Biochemist: The site on this DUF2442 domain-containing protein, from Geobacteraceae, mixes greasy helical side chains, a proline-rich loop and a few charges. How does a nanobody cover the oily parts while accommodating the charged ones?

The target sequence is: MLSLIKRYMPPIESYQVLQYEHEGLLHRIKLRVVFIDGSILHVKEYRFSDDTRKYAYNWTTSDGTLKIRWDNAEHWGEIPTHPHHKHIGSESTPSPSTETSFAEVLLYIVANFSVQKKEGFQI

The starting nanobody is: EVQLVESGGGLVQAGGSLRLSCAASGFTLPIIMTTWYRQAPGKEREWVAAILGNGYLLYADSVKGRFTISRDNSKNTVYLQMNSLKPEDTAVYYCNVLTDLGGGDIEDYWGQGTQVTVSS

Backbone model:
């Protein structure tokens, strides 16, 4: 996880490990990742001894406005990628998600980095 | 076989210009990002400029307005135009290419580096 962050500097500017602990069979990781455009990815990941995991990746503007949240909470059984889904711009509008890991989410963010600057990016 | 070859380094007086080239060959997978790094003696390697696969450009604050990154897809070459060079720009400059292996997996490749020396 941390070695992957360093490979994406840029466009990652900085990161902070907020929590890293073991509680019996549960492993918890919480990260805060800051990008050069000021956007922030909050990472929550829990791993169990059977290799199952629960996650939430919350990508926001610097002032906390939601860009995308990825999670696998089991509330959306109708979505084709269940339990994996994402909320684009709003908590109430889930979409299917093929990004189901930290690595896939980072790649998605890098591939879509210019979205904040509106379509029509000039070189 | 994958290769990255940097060239264009040399000795230049302060205020001068150099253009670095990073020629890539043997890449068969999508390129996520090409980044120029530099490392001065006794310092950690630092990024300088990057070009994302979609053409979006990034510059470190220390080089904004002086350096320009560009790409020529017909030659599989990324350039770093360095203008208004300062003694603090003295370093070995490295090209790094980040590729998409699929499933969130990535691989990075490094060139050998090219020396840039800026005299006062």
């Amino acid at each position: 996880m941390l070695s992957l962050i360093k490979r994406y500097m840029p466009p990652i500017e900085s990161y902070q490990v907020l929590q890293y602990e073991h509680e019996g069979l549960l492993h918890r990781i919480k990260l805060r990742v800051v990008f050069i455009d000021g956007s922030i990815l909050h990472v929550k990941e829990y791993r169990f001894s059977d290799d199952t995991r629960k996650y939430a990746y919350n990508w926001t503007t610097s002032d906390g406005t939601l860009k995308i949240r990825w999670d696998n909470a089991e509330h959306w059984g109708e979505i084709p990628t269940h339990p994996h889904h994402k909320h684009i711009g709003s908590e109430s509008t889930p979409s299917p998600s093929t990004e189901t890991s930290f690595a896939e989410v980072l790649l998605y963010i890098v591939a879509n980095f210019s979205v904040q600057k509106k379509e029509g990016f000039q070189i | 076989e994958v290769q990255l070859v940097e060239s264009g380094g040399g000795l230049v007086q302060a205020g001068g210009s150099l253009r670095l080239s990073c020629a890539a060959s043997g890449f068969t997978l999508p390129i996520i990002m090409t980044t120029w790094y530099r490392q001065a003696p006794g310092k950690e390697r630092e990024w300088v400029a990057a070009i994302l696969g979609n053409g979006y450009l990034l510059y470190a604050d220390s080089v904004k307005g002086r350096f320009t990154i560009s790409r020529d897809n017909s030659k599989n070459t990324v350039y770093l135009q360095m203008n208004s060079l300062k003694p603090e720009d003295t370093a070995v400059y490295y090209c790094n290419v980040l590729t998409d292996l699929g499933g969130g997996d990535i691989e990075d490749y490094w060139g050998q580096g090219t020396q840039v020396t800026v005299s006062s």

Structural biologist: All the structures and outcomes here are computational predictions of the interface, not measurements. Numbering runs sequentially along each chain, not by an antibody scheme. Every substitution is in the binder, and each trial is built on and compared with the best design so far.

Biochemist: Is G103R, in CDR3, harmful or helpful to the complex?

Structural biologist: Helpful, in the prediction, so R103 is carried forward. Both glycine and arginine only graze the target's E104, so the contacts don't explain the gain. A positive charge near that glutamate may contribute.

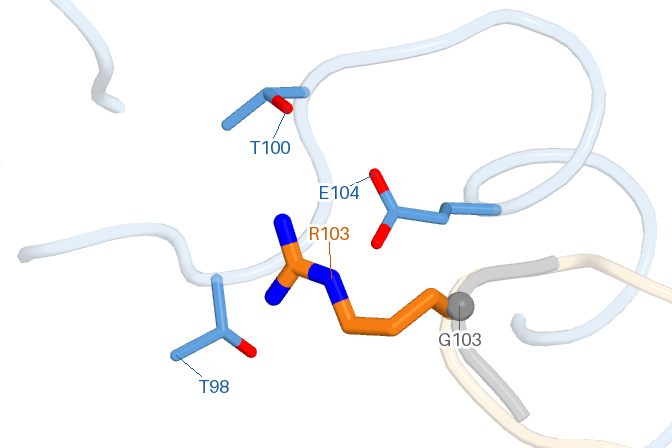
G103R near target T98, T100 and E104, with the old side chain gray, the new one orange and target residues blue. Only one of the repeated predictions is pictured each time, with dashes for its possible hydrogen bonds; some don't hold up in repeat predictions, and the text doesn't count them.

Biochemist: Should I prioritize I106L, also in CDR3?

Structural biologist: No, predicted binding falls sharply, with no reliable docked arrangement. I106 rests against the target's helical L4, R7 and Y8. Leucine is just as greasy but branches farther from the backbone, so shape may matter here.

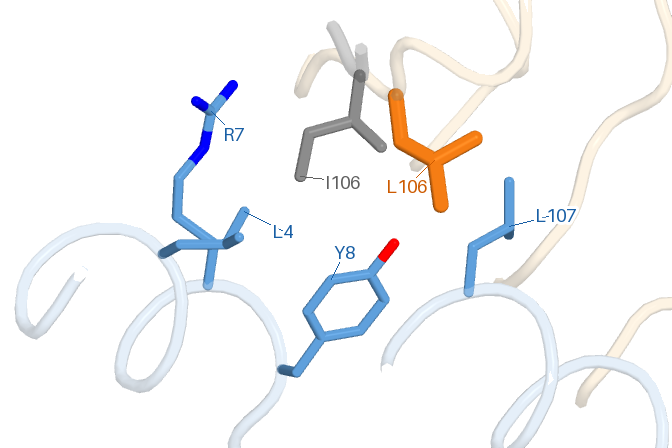
I106L, overlaid on the earlier pose, with target L4, R7, Y8 and L107.

Biochemist: Does L58F with D100Y favour or disfavour binding?

Structural biologist: The pair strongly disfavours modelled binding. L58 in CDR2 packs against the target's P10, P11 and I36, while D100 in CDR3 only brushes target L107. With both aromatic rings added, no convincing complex emerges, and this trial can't apportion the blame.

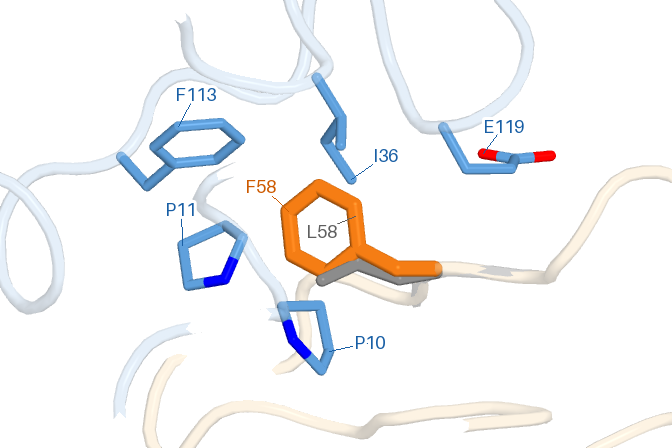
L58F, overlaid on the earlier pose, with target P10, P11 and I36.

Biochemist: Do L57H and D108Y together make the nanobody bind better?

Structural biologist: No, it is predicted to bind far worse, with no dependable placement. L57 in CDR2 hardly meets target E119, whereas D108 in CDR3 forms a salt bridge with target R7. Tyrosine cannot supply that negative charge, a plausible cost, though the histidine may also matter.

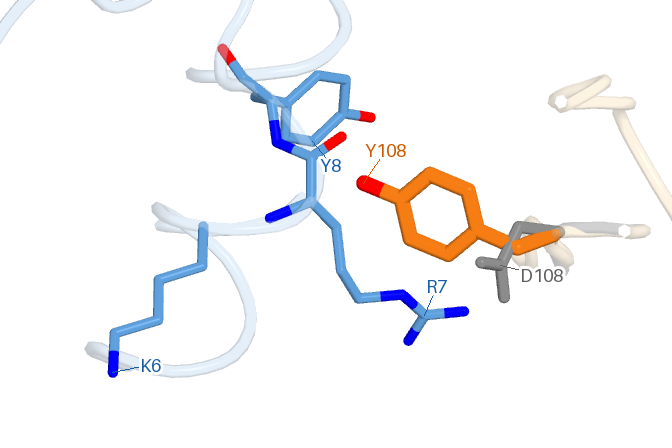
D108Y, overlaid on the earlier pose, with target K6, R7 and Y8.

Biochemist: What would you expect from Y56I with D108R?

Structural biologist: They probably weaken binding. Y56 in CDR2 lies against target F113 and V115, while isoleucine touches S114 instead. R108 packs against target R7, but puts two positive charges together where there was a salt bridge. Either change could account for the loss.

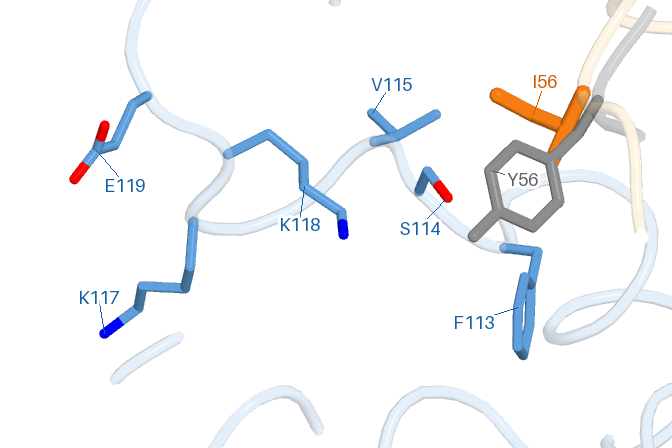
Y56I with target F113, S114 and V115.

Biochemist: Is I32L with I106D harmful or helpful?

Structural biologist: Very harmful, by prediction, leaving the binding mode uncertain. I32 in CDR1 contacts target L107, and I106 covers target L4, R7 and Y8. Aspartate might suit the arginine, but would bring a charge against the leucine and tyrosine. Its effect can't be separated from that of I32L.

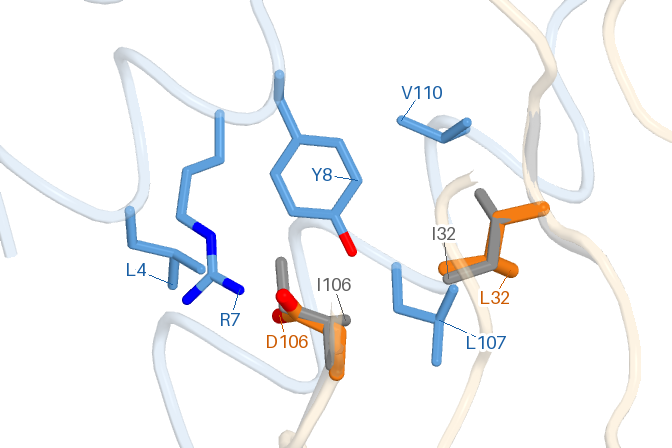
I106D and I32L, overlaid on the earlier pose, with target L4, R7, Y8 and L107.

Biochemist: Should I prioritize L58F alone?

Structural biologist: No, computed binding drops steeply, so this substitution does damage even without D100Y. Leucine fits against target P10, P11 and I36, while phenylalanine yields no trustworthy complex. Aromatic rings often stack well on proline, but this spot may lack the room.

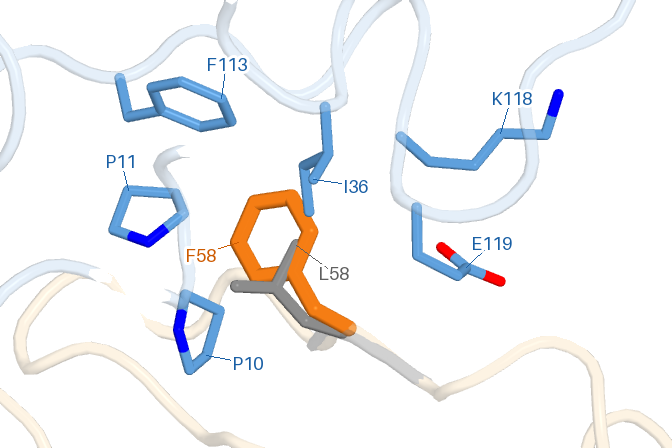
L58F, overlaid on the earlier pose, with target P10, P11, I36 and F113.

Biochemist: Does G104Y, in CDR3, favour or disfavour binding?

Structural biologist: It heavily disfavours predicted binding, and the nanobody finds no clear position. The binder's G104 skims the target's helical A103, E104 and L107. A side chain there might crowd the helix or restrict the loop.

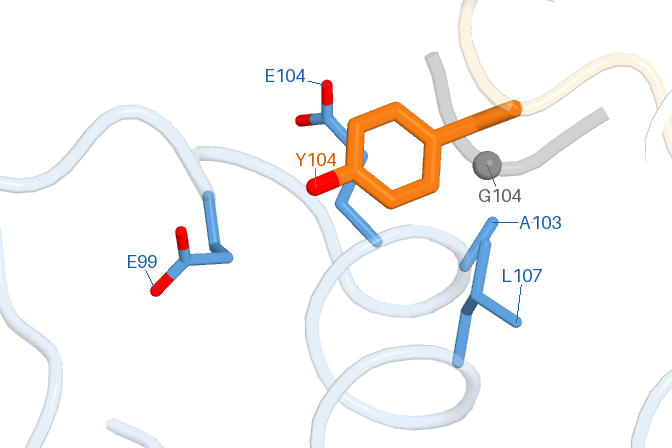
G104Y, overlaid on the earlier pose, with target A103, E104 and L107.

Biochemist: Does the smaller G104S improve binding?

Structural biologist: No, modelled binding is much worse, again without a reliable pose. Since even serine isn't tolerated beside target A103, E104 and L107, I infer that the loop needs either glycine's backbone freedom or its lack of a side chain.

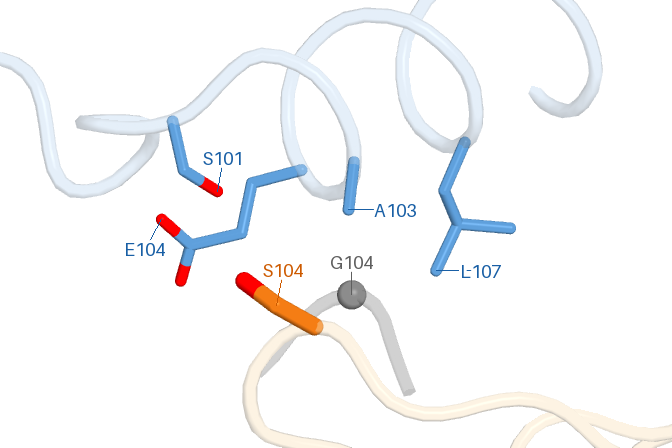
G104S, overlaid on the earlier pose, with target S101, A103, E104 and L107.

Biochemist: What should Y56Q do to binding strength?

Structural biologist: Probably weaken it greatly. Tyrosine offers a broad, flat face to target F113 and V115, and the glutamine variant has no credible docking. A flexible amide seems a poor replacement against those nonpolar side chains.

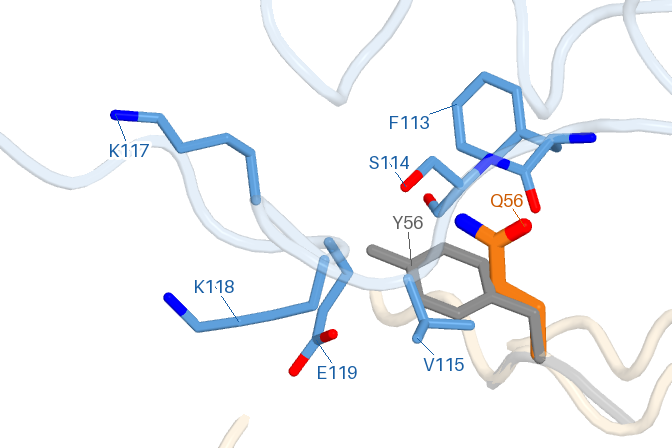
Y56Q, overlaid on the earlier pose, with target F113, S114 and V115.

Biochemist: Is R103Q harmful or helpful?

Structural biologist: It is predicted to be severely harmful, and the complex becomes ill-defined. Glutamine stays long and polar but drops the positive charge near target E104. Charge may count, though arginine's faint contact doesn't explain so large a loss.

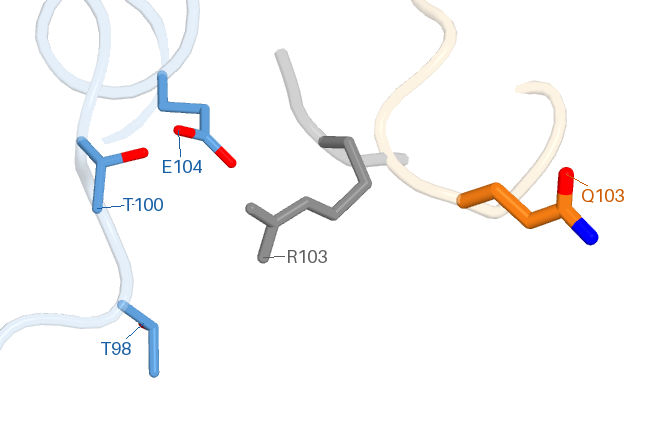
R103Q, overlaid on the earlier pose, with target T98, T100 and E104.

Biochemist: Should I prioritize R103Y?

Structural biologist: No, expected binding falls a long way, with no settled placement. Bulk doesn't replace arginine beside target E104. Since the original glycine did give a complex, perhaps a large side chain here is only worthwhile when it brings a complementary charge.

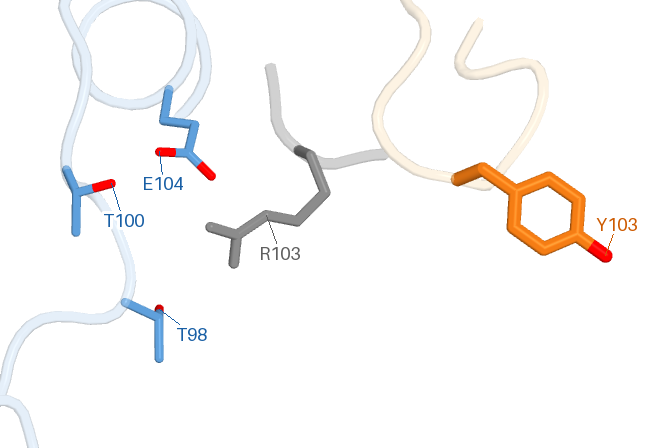
R103Y, overlaid on the earlier pose, with target T98, T100 and E104.

Biochemist: Does L57I with I106V favour or disfavour binding?

Structural biologist: It favours predicted binding, and both substitutions join R103 in the best design so far. Position 57 loses its faint touch on target E119. V106 trades isoleucine's packing on target L4, R7 and Y8 for a backbone hydrogen bond to R7. Elsewhere, binder M33 gains packing on target Y8, and binder N54 hydrogen-bonds to the backbone of target A111.

Valine, like isoleucine and unlike leucine or aspartate, branches at the beta carbon, which may preserve the loop's shape. Still, neither substitution can take the credit alone.

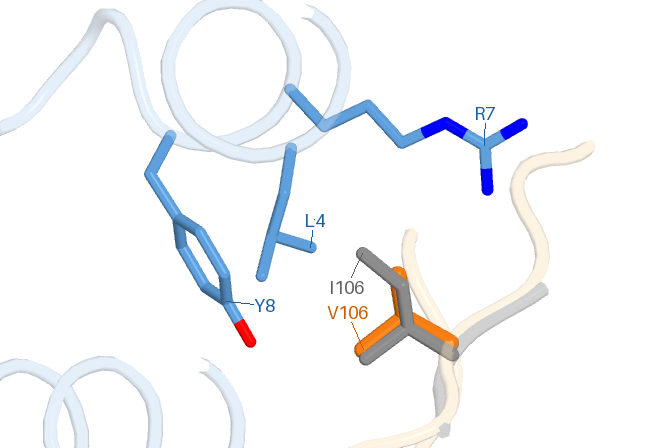
I106V with target L4, R7 and Y8.

Biochemist: Does G53I, in CDR2, make it bind better?

Structural biologist: Yes, computed binding goes up, and I53 is kept. Glycine has no consistent contact, whereas isoleucine packs against target A111, as the neighbouring binder N54 now does too. The added hydrocarbon seems to cover a small nonpolar patch on that helix.

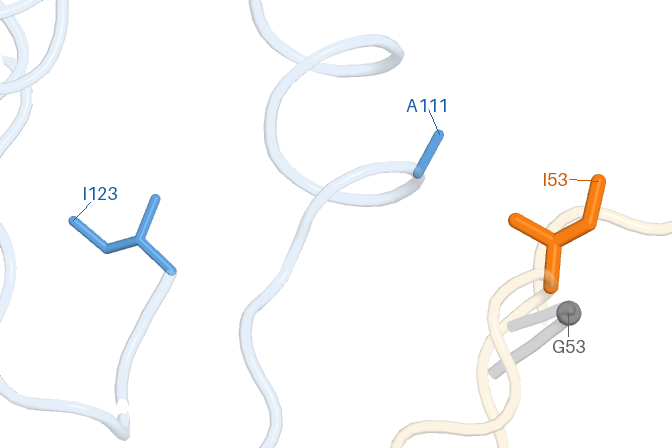
G53I with target A111 and I123.

Biochemist: What would you expect I53S to do?

Structural biologist: Probably weaken binding. Serine makes no lasting contact, and the packing of both position 53 and N54 on target A111 disappears. Taken with glycine, that suggests the position benefits from nonpolar reach.

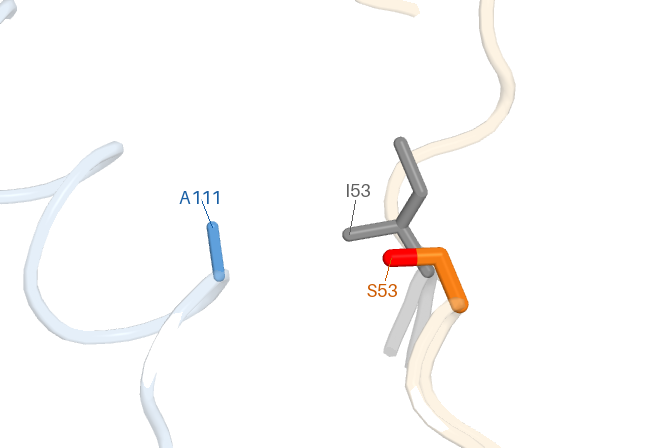
I53S with target A111.

Biochemist: Is Y56R harmful or helpful?

Structural biologist: Very harmful, as modelled, with no believable bound arrangement. Tyrosine here spans target F113, S114 and V115. Arginine has a flat end too, but carries a charge into largely nonpolar surroundings. Together with the glutamine and isoleucine variants, this points to a preference for the aromatic ring.

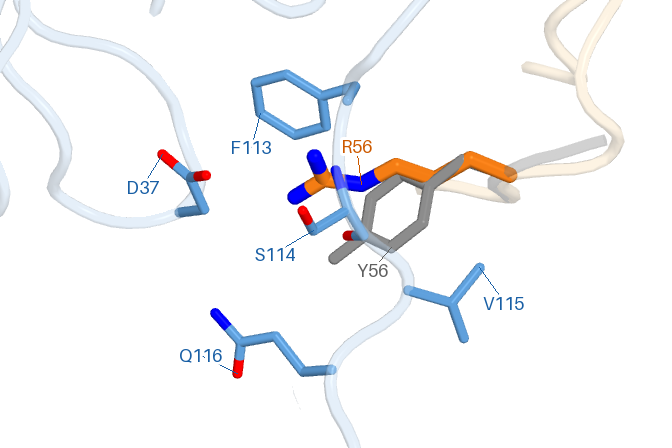
Y56R, overlaid on the earlier pose, with target F113, S114 and V115.

Biochemist: Should I prioritize I32L with L52Y?

Structural biologist: No, predicted binding falls drastically, and the pose is unresolved. I32 meets target L107, while L52 in CDR2 nestles against target V110 and F113. Tyrosine may be too large there, but I32L never appears alone, so the cause stays open.

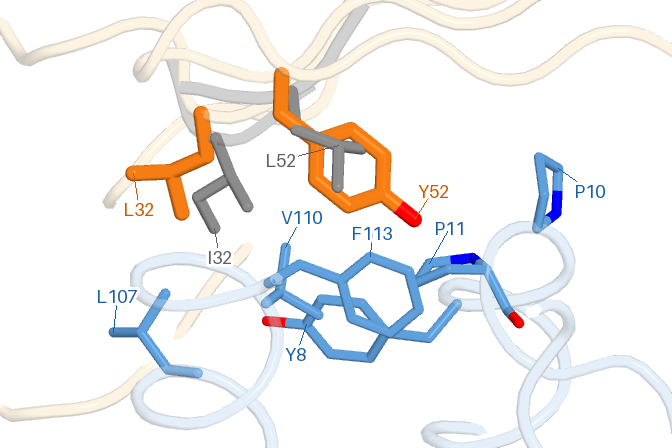
L52Y and I32L, overlaid on the earlier pose, with target L107, V110 and F113.

Biochemist: Which design comes out best overall?

Structural biologist: The one carrying G53I, L57I, G103R and I106V. It is predicted to bind far better than the start, though confidence in its interface is only moderate.

Its sequence is: EVQLVESGGGLVQAGGSLRLSCAASGFTLPIIMTTWYRQAPGKEREWVAAILINGYILYADSVKGRFTISRDNSKNTVYLQMNSLKPEDTAVYYCNVLTDLGRGDVEDYWGQGTQVTVSS

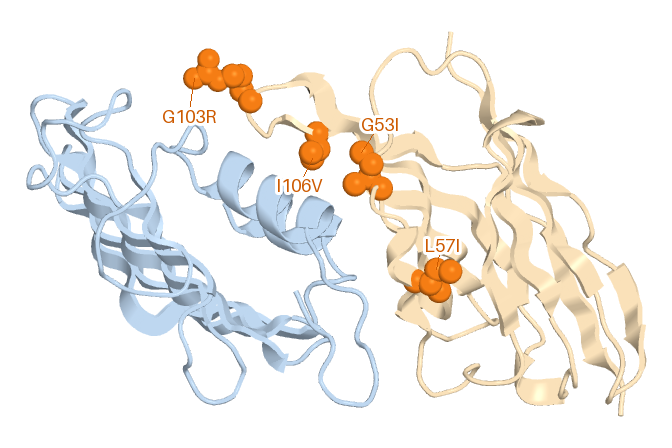
The whole final complex, with the target pale blue, the binder pale orange and side chains that differ from the start as orange spheres.

Biochemist: So what does this target want from a binder?

Structural biologist: The predictions favour closely fitted nonpolar packing. The binder's M33, T35, W47 and L58 gather around target P10, with L58 also reaching P11 and I36. Binder I32, L52 and I53 put aliphatic side chains on target L107, V110 and A111 respectively. Binder L98 meets target Y8, and Y56 lays its ring along target F113 to V115.

They also favour complementary charges: in the final model, binder R103 forms a salt bridge with target E104, and D108 with target R7. Hydrogen bonds complete the interface, from binder Y37 to the backbone of target M9, from N54 to the backbone of target A111 and F113, and a backbone bond between V106 and target R7.

In the binder, the predictions favour keeping glycine at 104 and a beta-branched residue at 106. They argue against phenylalanine at 58, glutamine or arginine at 56, serine at 53, and glutamine or tyrosine at 103. Changes at 32, 52, 100 and 108 appear only in paired substitutions that fare worse, so caution there rests on weaker evidence.